Biochemist: What surface of the target does the binder cover?

Structural biologist: A patch of strands, loops and short helices, mixing hydrophobic and charged side chains, on the glucose-specific EIIA component of the Campylobacterota PTS system. All structures and binding effects here are model predictions, and experiments might disagree.

Biochemist: The target sequence is: MFGFFKRKRRDVFSPVDGQLLTLESVDDEVFSQRMAGDGLAILPVGEVFTAPIDGVVTKIFSTNHAYSVKSDQDLEVMVHIGLETVALKGEGFERLAQEGDEVKAGDPIIKADLNYIKAHAKDIVTPILITDESKYEAIDKNTNVVITGDAIMEVI

The starting design, a 63-residue minibinder, is: MTAEEAMNLSDEEFKEAVEKLQKETGNPVLSQLLKILERGDLSNRADMAFAFELPYDKWEESQ

Backbone model:
């Protein structure tokens, strides 16, 4: 018996170009203590934030600063753009997708003005959170620099 | 309630809203946020407000 499928990979992909960080490094206890979910953070350099997994856009928050995508395997990932960005009340954010859209990893969801966020909110650092309580491992990389669509976490 | 609406609450109202939602949903995120709020620490309140828009049906599936 050769060549049987040995494992199924369920990867989470970087939603934006940037530099990966640990959640522990985020200067907000809600994220650094994993109260909103476990995962990684990214210091973005790109302004188009994309779907981190294939699935359905289940939520775009009322202030456009965060969104969630849920796969057909019940994996759910939230991208929370910046820190304290709910207080911007939608300024600096543009919706590129709608709740209910079927998307693939890399499909645009939100465009965010990083200079505006730097000027009016706490930080641009962006938590990328698994919110369905799935276990995961960060994918080892020689560098923490990633582009949109690079695999960053493997869901176990 | 929306995250924007939650930002308009007083500190006391915000804590009460989190308590009520936790009681209604049993959601573990809200339980963790209450630990911070019980200490009287509201410094991260803006980043707690997203919790009011979390999908509750996932919690029901995990029970």
């Amino acid at each position: 018996m050769f060549g049987f499928f040995k494992r199924k990979r369920r990867d989470v992909f970087s939603p934006v170009d940037g530099q990966l960080l640990t959640l522990e490094s985020v200067d907000d206890e809600v994220f650094s203590q994993r109260m909103a979910g476990d995962g990684l953070a990214i210091l973005p350099v790109g302004e188009v934030f994309t779907a981190p997994i294939d699935g359905v856009v289940t939520k775009i928050f009322s202030t456009n600063h965060a969104y969630s995508v849920k796969s057909d395997q019940d994996l759910e990932v939230m991208v929370h753009i910046g820190l304290e960005t709910v207080a911007l009340k939608g300024e600096g954010f543009e919706r590129l997708a709608q709740e209910g859209d079927e998307v693939k990893a890399g499909d645009p969801i939100i465009k965010a003005d990083l200079n505006y966020i730097k000027a009016h909110a706490k930080d641009i650092v962006t938590p990328i959170l698994i919110t369905d309580e799935s276990k995961y491992e960060a994918i080892d990389k020689n560098t923490n620099v990633v582009i949109t669509g690079d695999a960053i976490m493997e869901v176990i | 309630m929306t995250a924007e609406e939650a930002m308009n609450l007083s500190d006391e109202e915000f804590k009460e809203a989190v308590e009520k939602l936790q009681k209604e949903t049993g959601n573990p995120v809200l339980s963790q946020l209450l630990k911070i709020l019980e200490r009287g620490d509201l410094s991260n309140r803006a980043d707690m407000a997203f919790a009011f828009e979390l999908p509750y049906d996932k919690w029901e599936e995990s029970q």

With binder threonine in place of Leu33 and aspartate in place of Glu61, is the first candidate tighter or looser?

Structural biologist: Looser, by prediction. Neither it nor the start docks convincingly, so the comparison is uncertain and contacts cannot explain it. The start remains the current lead.

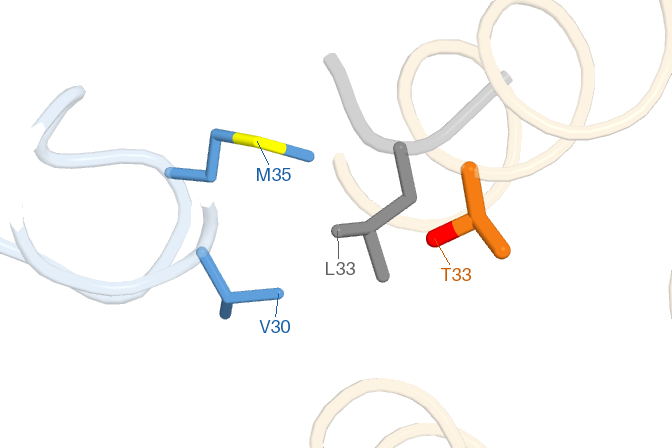
Threonine in place of binder Leu33 near target Val30 and Met35, with the old side chain gray, the new orange and target residues blue. Here and below, any dashes link polar atoms that lie close in one sampled model; the text follows the consensus of the predictions, so the two can differ.

Biochemist: Which way does predicted affinity shift with binder glutamate in place of Pro28 and methionine in place of Gln32?

Structural biologist: Likely downward. These third-helix edits leave the binder's placement unresolved, so neither can be blamed.

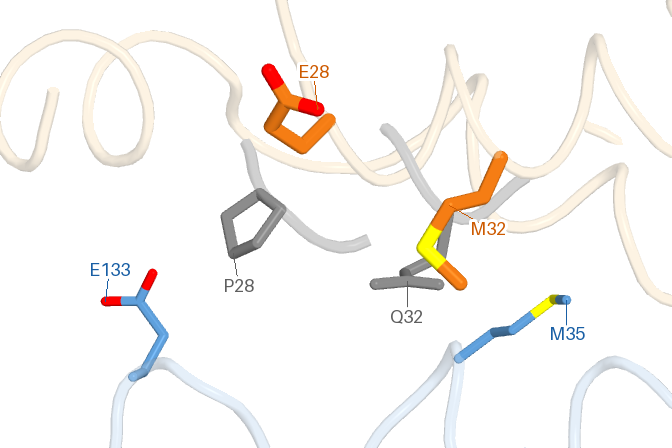
Binder Glu28 and Met32, with target Met35 and Glu133.

Biochemist: What do you expect from isoleucine in place of binder Val29?

Structural biologist: Binding is predicted to stay about the same. The side chain grows a little, but there is still no reliable complex to interpret.

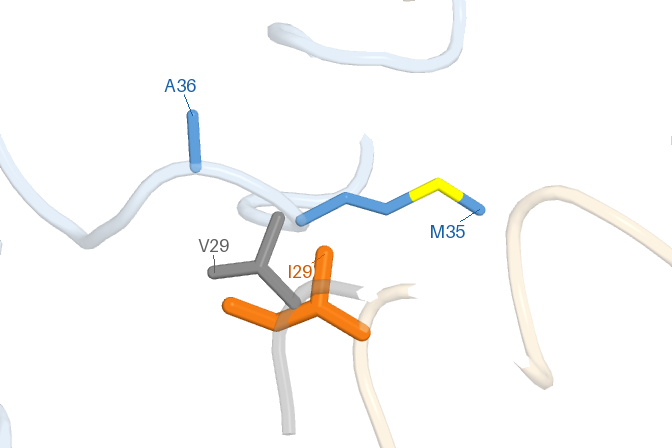
Isoleucine in place of binder Val29, with target Met35 and Ala36.

Biochemist: Is binding tighter or looser with binder tyrosine in place of Phe50 and tryptophan in place of Glu53?

Structural biologist: Predicted looser. Both add bulk to the fourth helix, but docking remains too uncertain to reveal a cause.

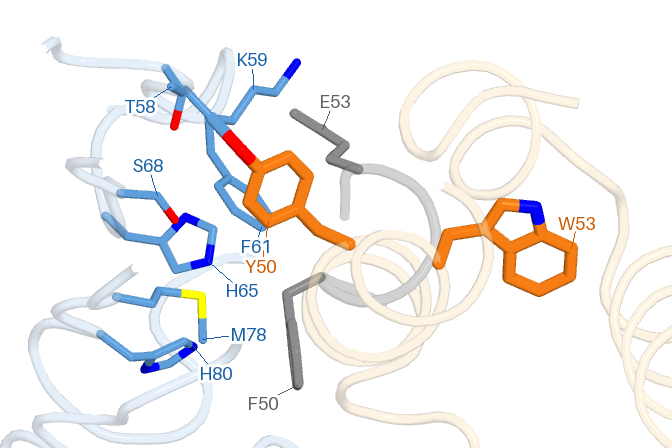
Binder Tyr50 and Trp53, with target Lys59, Phe61, Met78 and His80.

Biochemist: Where does serine in place of binder Asp47 move the computed affinity?

Structural biologist: Likely down. The fourth helix loses a carboxylate, though neither version has a trustworthy placement. The start still leads.

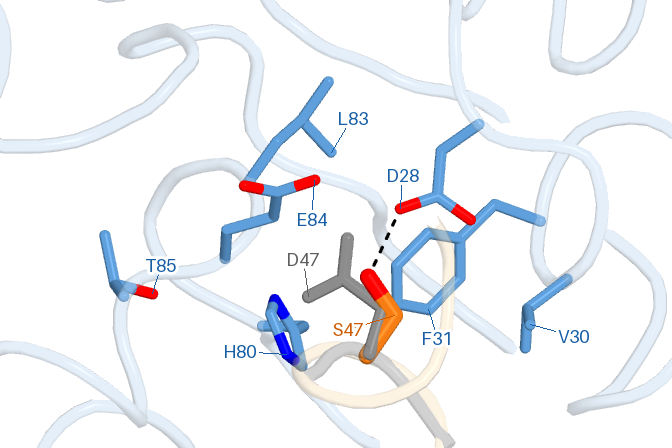
Serine in place of binder Asp47, with target Asp28, His80 and Glu84.

Biochemist: What is the outlook for binder isoleucine in place of Leu33 and leucine in place of Glu53?

Structural biologist: Predicted binding improves greatly, and this becomes the current lead. A credible complex emerges, with binder Ile33 against target Met35, while binder Leu53 finds no lasting partner. The branched isoleucine may suit the flexible, nonpolar methionine, but the edits arrive together and share the credit.

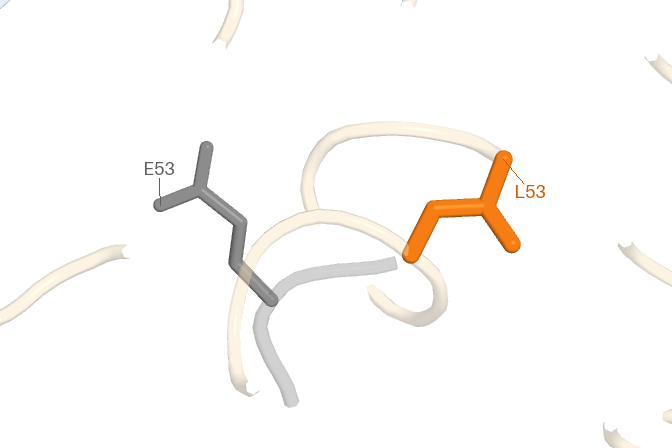
Leucine in place of binder Glu53, with the old binder superimposed and no target residue close enough to draw.

Biochemist: Against that lead, does binder phenylalanine in place of Arg39, with valine in place of Glu61, tighten or loosen binding?

Structural biologist: The prediction is far looser. Binder Arg39 forms a salt bridge with target Glu29, which phenylalanine cannot do, and the candidate no longer docks reliably. Binder Glu61 has no persistent contact, so the lost bridge is the likelier cause, though untested alone.

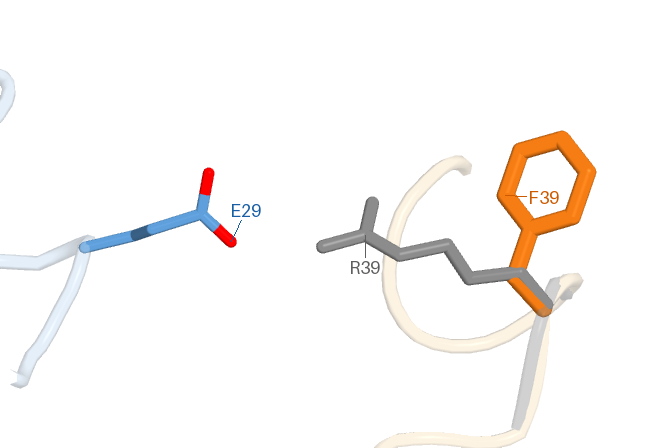
Phenylalanine in place of binder Arg39, overlaid on the earlier complex beside target Glu29.

Biochemist: How does modelled affinity respond to binder alanine in place of Met7 and glycine in place of Ala46?

Structural biologist: It likely drops. In the first helix, binder Met7 rests on target Val86, Ala87 and Lys89, whereas alanine only grazes Val86. Binder Gly46 keeps the backbone hydrogen bond to target Glu84 but loses the packing there. Reduced packing could explain this, without singling out either edit.

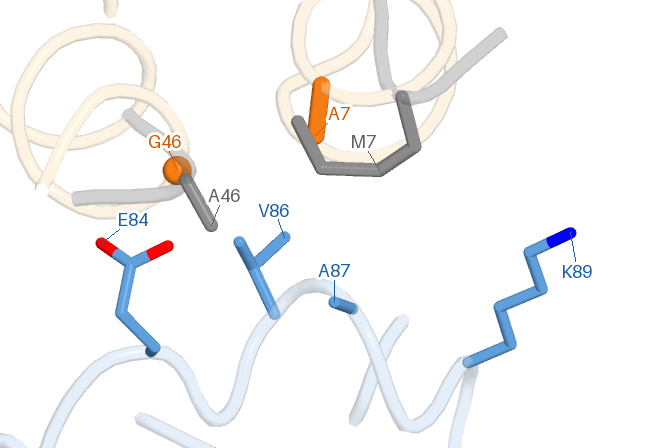
Binder Ala7 and Gly46, with target Glu84, Val86, Ala87 and Lys89.

Biochemist: What should follow from binder proline in place of Gln32 and leucine in place of Ile33?

Structural biologist: Binding is expected to be much diminished. Both outgoing residues lie against target Met35, and without them the placement becomes uncertain. Proline may disrupt the helix, while leucine undoes an earlier edit; either could be responsible.

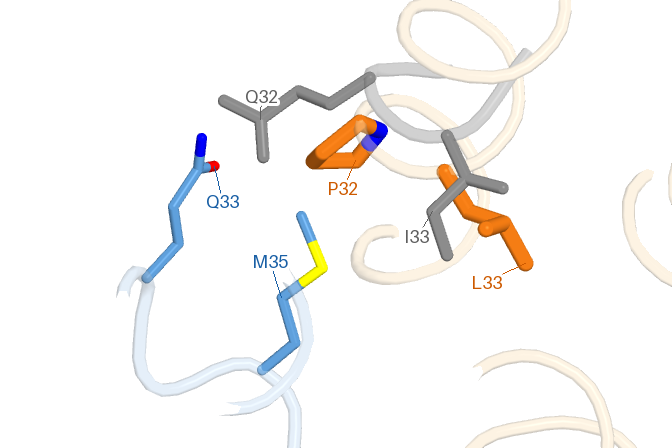
Binder Pro32 and Leu33, with target Gln33 and Met35.

Biochemist: Is the candidate with methionine in place of binder Phe50 tighter or looser?

Structural biologist: Much looser, as modelled. The ring nestles among target Phe61, His65, Ala66, Met78, His80 and Val86, and methionine yields no dependable complex. This partly aromatic pocket seems to need shape as well as hydrophobicity.

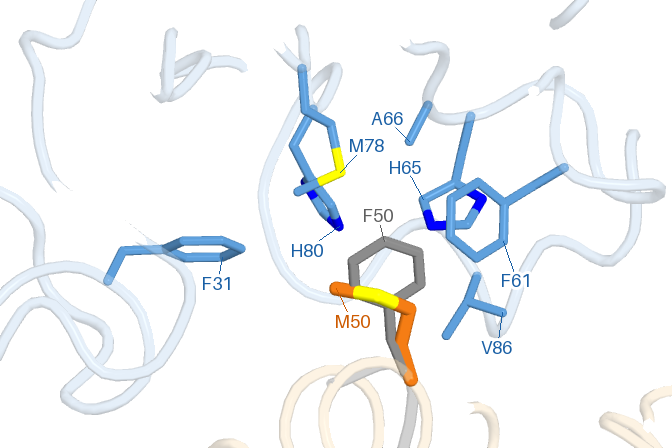
Methionine in place of binder Phe50, with target Phe61, His65, Met78 and His80.

Biochemist: Which direction does predicted affinity take with lysine in place of binder Asp47?

Structural biologist: Likely steeply downward. The aspartate sits near acidic target Asp28 and Glu84, so lysine might look complementary. But it also fits against target Val30 and Phe31 and hydrogen-bonds to His80 and the Glu84 backbone. With lysine, reliable docking is lost, suggesting that this fit outweighs charge.

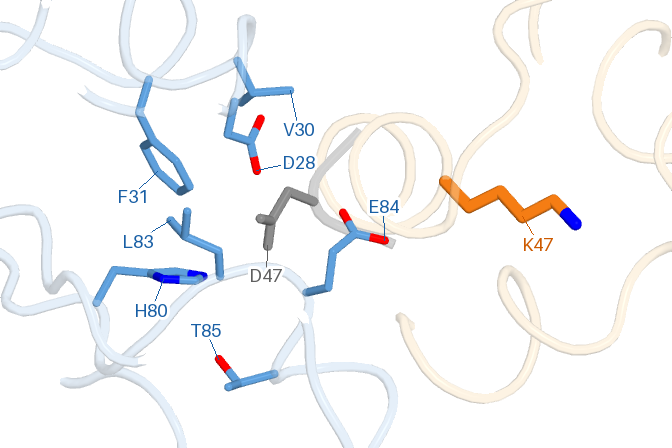
Lysine in place of binder Asp47, overlaid on the earlier complex near target Asp28, His80 and Glu84.

Biochemist: What outcome do you expect from binder methionine in place of Gln32 and glutamate in place of Lys35?

Structural biologist: Binding is predicted to improve, so both carry forward. Binder Met32 keeps glutamine's contact with target Met35 and adds target Gln33. Binder position 35 has no stable contact either way. Elsewhere, binder Asn8 gains a hydrogen bond to target Lys89, while binder Asp47 loses its bond to target His80. Extra nonpolar packing may help, but methionine is not isolated here and also appeared in an earlier losing pair.

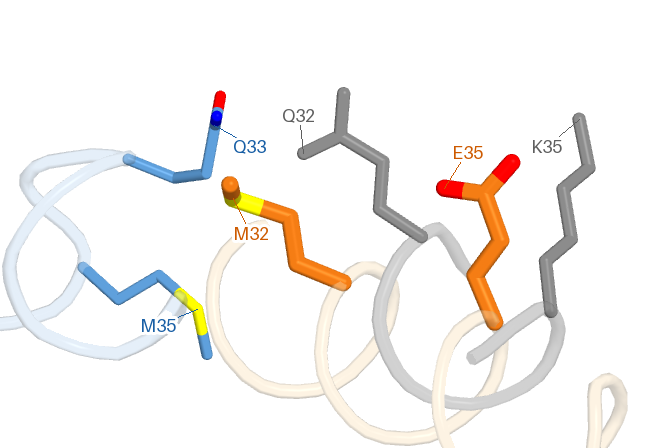
Binder Met32 and Glu35, with target Gln33 and Met35.

Biochemist: Does glutamate in place of binder Asp47 make a tighter or looser binder?

Structural biologist: A far looser one is predicted. The charge is the same, yet the fit against target Val30, Phe31 and Glu84 gives way to uncertain docking. With serine and lysine also faring worse, aspartate's particular length and hydrogen-bonding geometry appear to matter.

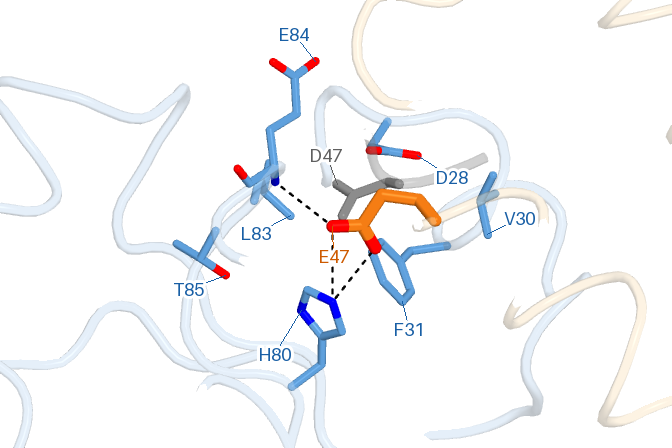
Glutamate in place of binder Asp47, with target Val30, Phe31, His80 and Glu84.

Biochemist: How does computed affinity shift with glycine in place of binder Ala46 on its own?

Structural biologist: Likely upward, giving a new current lead. The backbone bond to target Glu84 survives without the methyl group's packing. Binder Asp47 regains its bond to target His80, binder Phe50 trades target His65 for Phe31, and binder Leu53 reaches target Phe61. Perhaps glycine lets the helix settle differently. Its earlier loss came with Ala7, on a different lead.

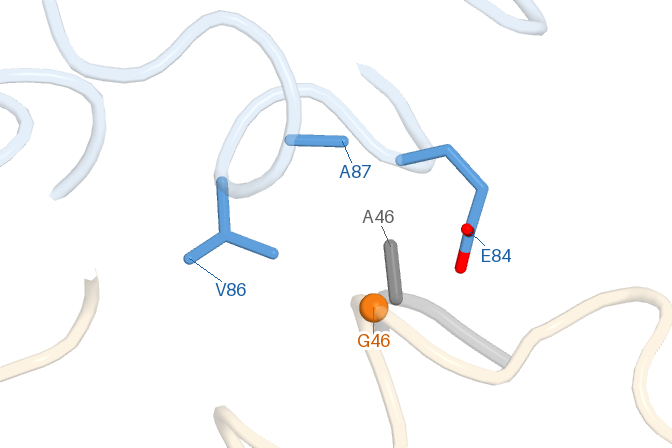
Glycine in place of binder Ala46, with target Glu84, Val86 and Ala87.

Biochemist: What is expected of methionine in place of binder Pro55?

Structural biologist: Modelled binding improves, and the edit is kept. Neither residue engages the target consistently, but neighboring binder Leu54 now meets target Phe61. Removing proline may regularize the fourth helix, an indirect benefit.

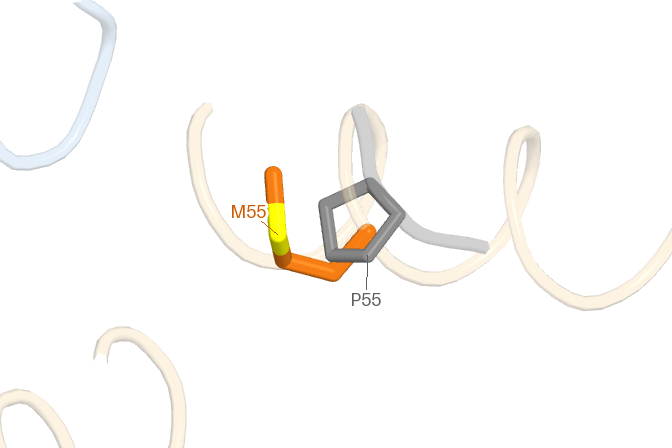
Methionine in place of binder Pro55, with no target residue close enough to draw.

Biochemist: Tighter or looser with binder alanine in place of Ile36 and threonine in place of Leu54?

Structural biologist: Far looser, by prediction. Binder Ile36 leans on target Glu29 and Met35, which alanine no longer does. Binder Leu54 covers target Ala36, Phe61 and Met78, while threonine only brushes Phe61 and Met78. Lost hydrophobic bulk is the likely cause, though the shares are unknown.

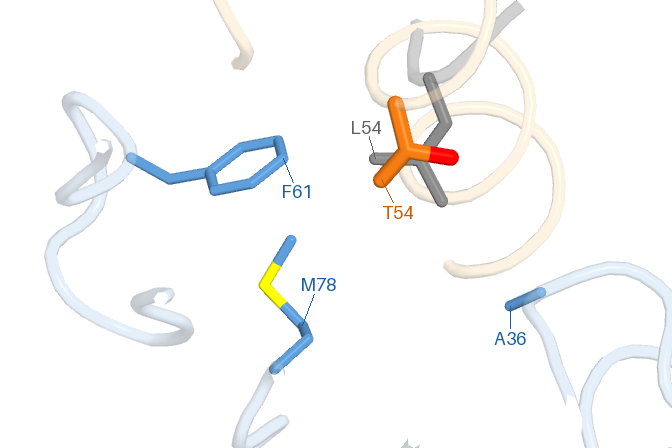
Threonine in place of binder Leu54, with target Ala36, Phe61 and Met78.

Biochemist: Which way does predicted affinity go with binder glutamate in place of Pro28 and threonine in place of Ser31?

Structural biologist: Likely neither way. These positions stay off the interface before and after, and the current lead stands.

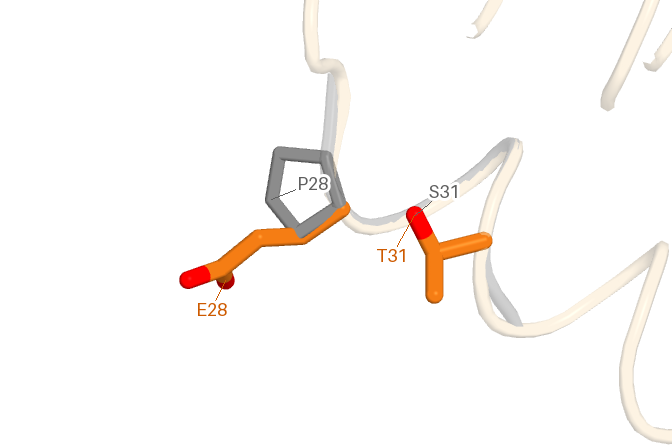
Binder Glu28 and Thr31, with no target residue close enough to draw.

Biochemist: What do you expect from alanine in place of binder Met7 alone?

Structural biologist: Predicted binding is about unchanged, so the edit is not adopted. Packing on target Val86 and Ala87 dwindles to a light touch on Val86. Meanwhile binder Ala3 meets target Phe61, and binder Glu4 makes a backbone hydrogen bond with target Ser62, possibly compensating.

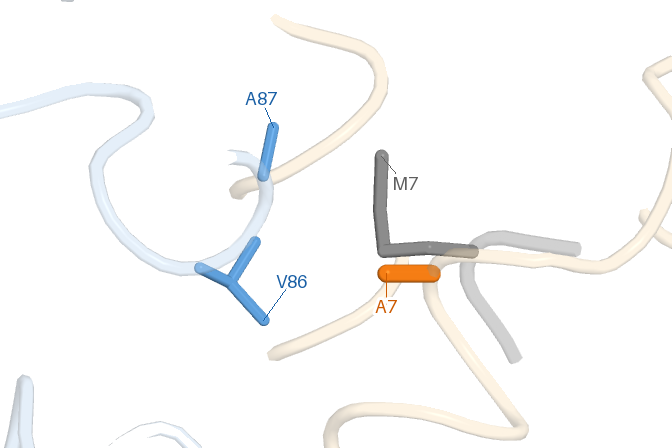
Alanine in place of binder Met7, with target Val86 and Ala87.

Biochemist: Is binding tighter or looser with binder alanine in place of Met7 and glutamate in place of Leu53?

Structural biologist: Predicted tighter, and both are kept. Binder Ala7 again just skims target Val86. Binder Glu53 retains leucine's contact with target Phe61 and adds a salt bridge to target Lys59. Since alanine alone is neutral on this lead, the gain points to glutamate, the starting residue here.

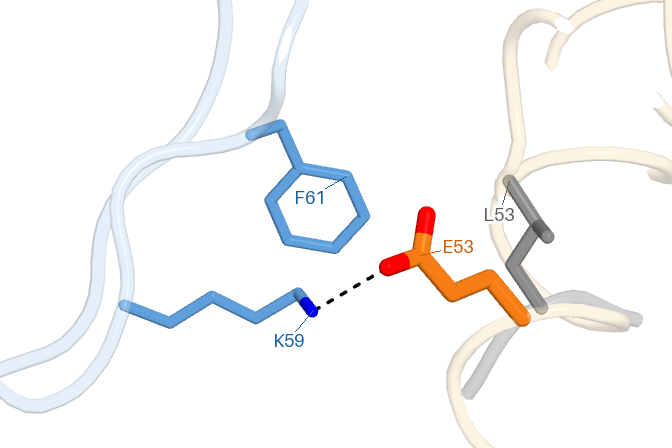
Glutamate in place of binder Leu53, with target Lys59 and Phe61.

Biochemist: Which design is best overall?

Structural biologist: That last candidate, with a confidently modelled interface and far better predicted binding than the start. It carries Ala7, Met32, Ile33, Glu35, Gly46 and Met55.

Its sequence is: MTAEEAANLSDEEFKEAVEKLQKETGNPVLSMILEILERGDLSNRGDMAFAFELMYDKWEESQ

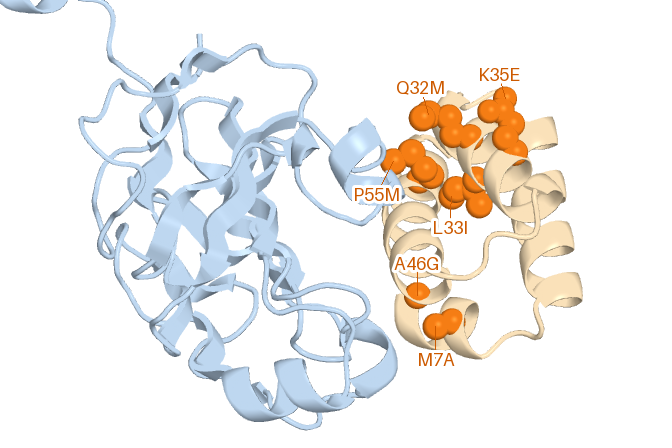
The final complex, with the target pale blue, the binder pale orange and side chains that differ from the start as orange spheres.

Biochemist: So what does this target want from a binder?

Structural biologist: The predictions favor a fourth helix carrying Phe50 into the pocket of target Phe31, Phe61, Met78 and His80, with bulky, nonpolar Leu54 alongside. They favor aspartate at binder position 47, bonded to target His80 and Glu84, and glycine just before it.

Around target Met35 they favor hydrophobic binder residues: Val29, Met32 and Ile36. Ile33 accompanies the largest gain, though it has no steady contact in the final model. At the rim, binder Arg39 pairs with target Glu29, and binder Glu53 and Asp57 with target Lys59.

They disfavor serine, lysine or glutamate at binder position 47, methionine at 50 and proline at 55. With less certainty, since those edits came in pairs, they also disfavor proline at 32, losing Arg39, and shrinking the side chains at 36 and 54.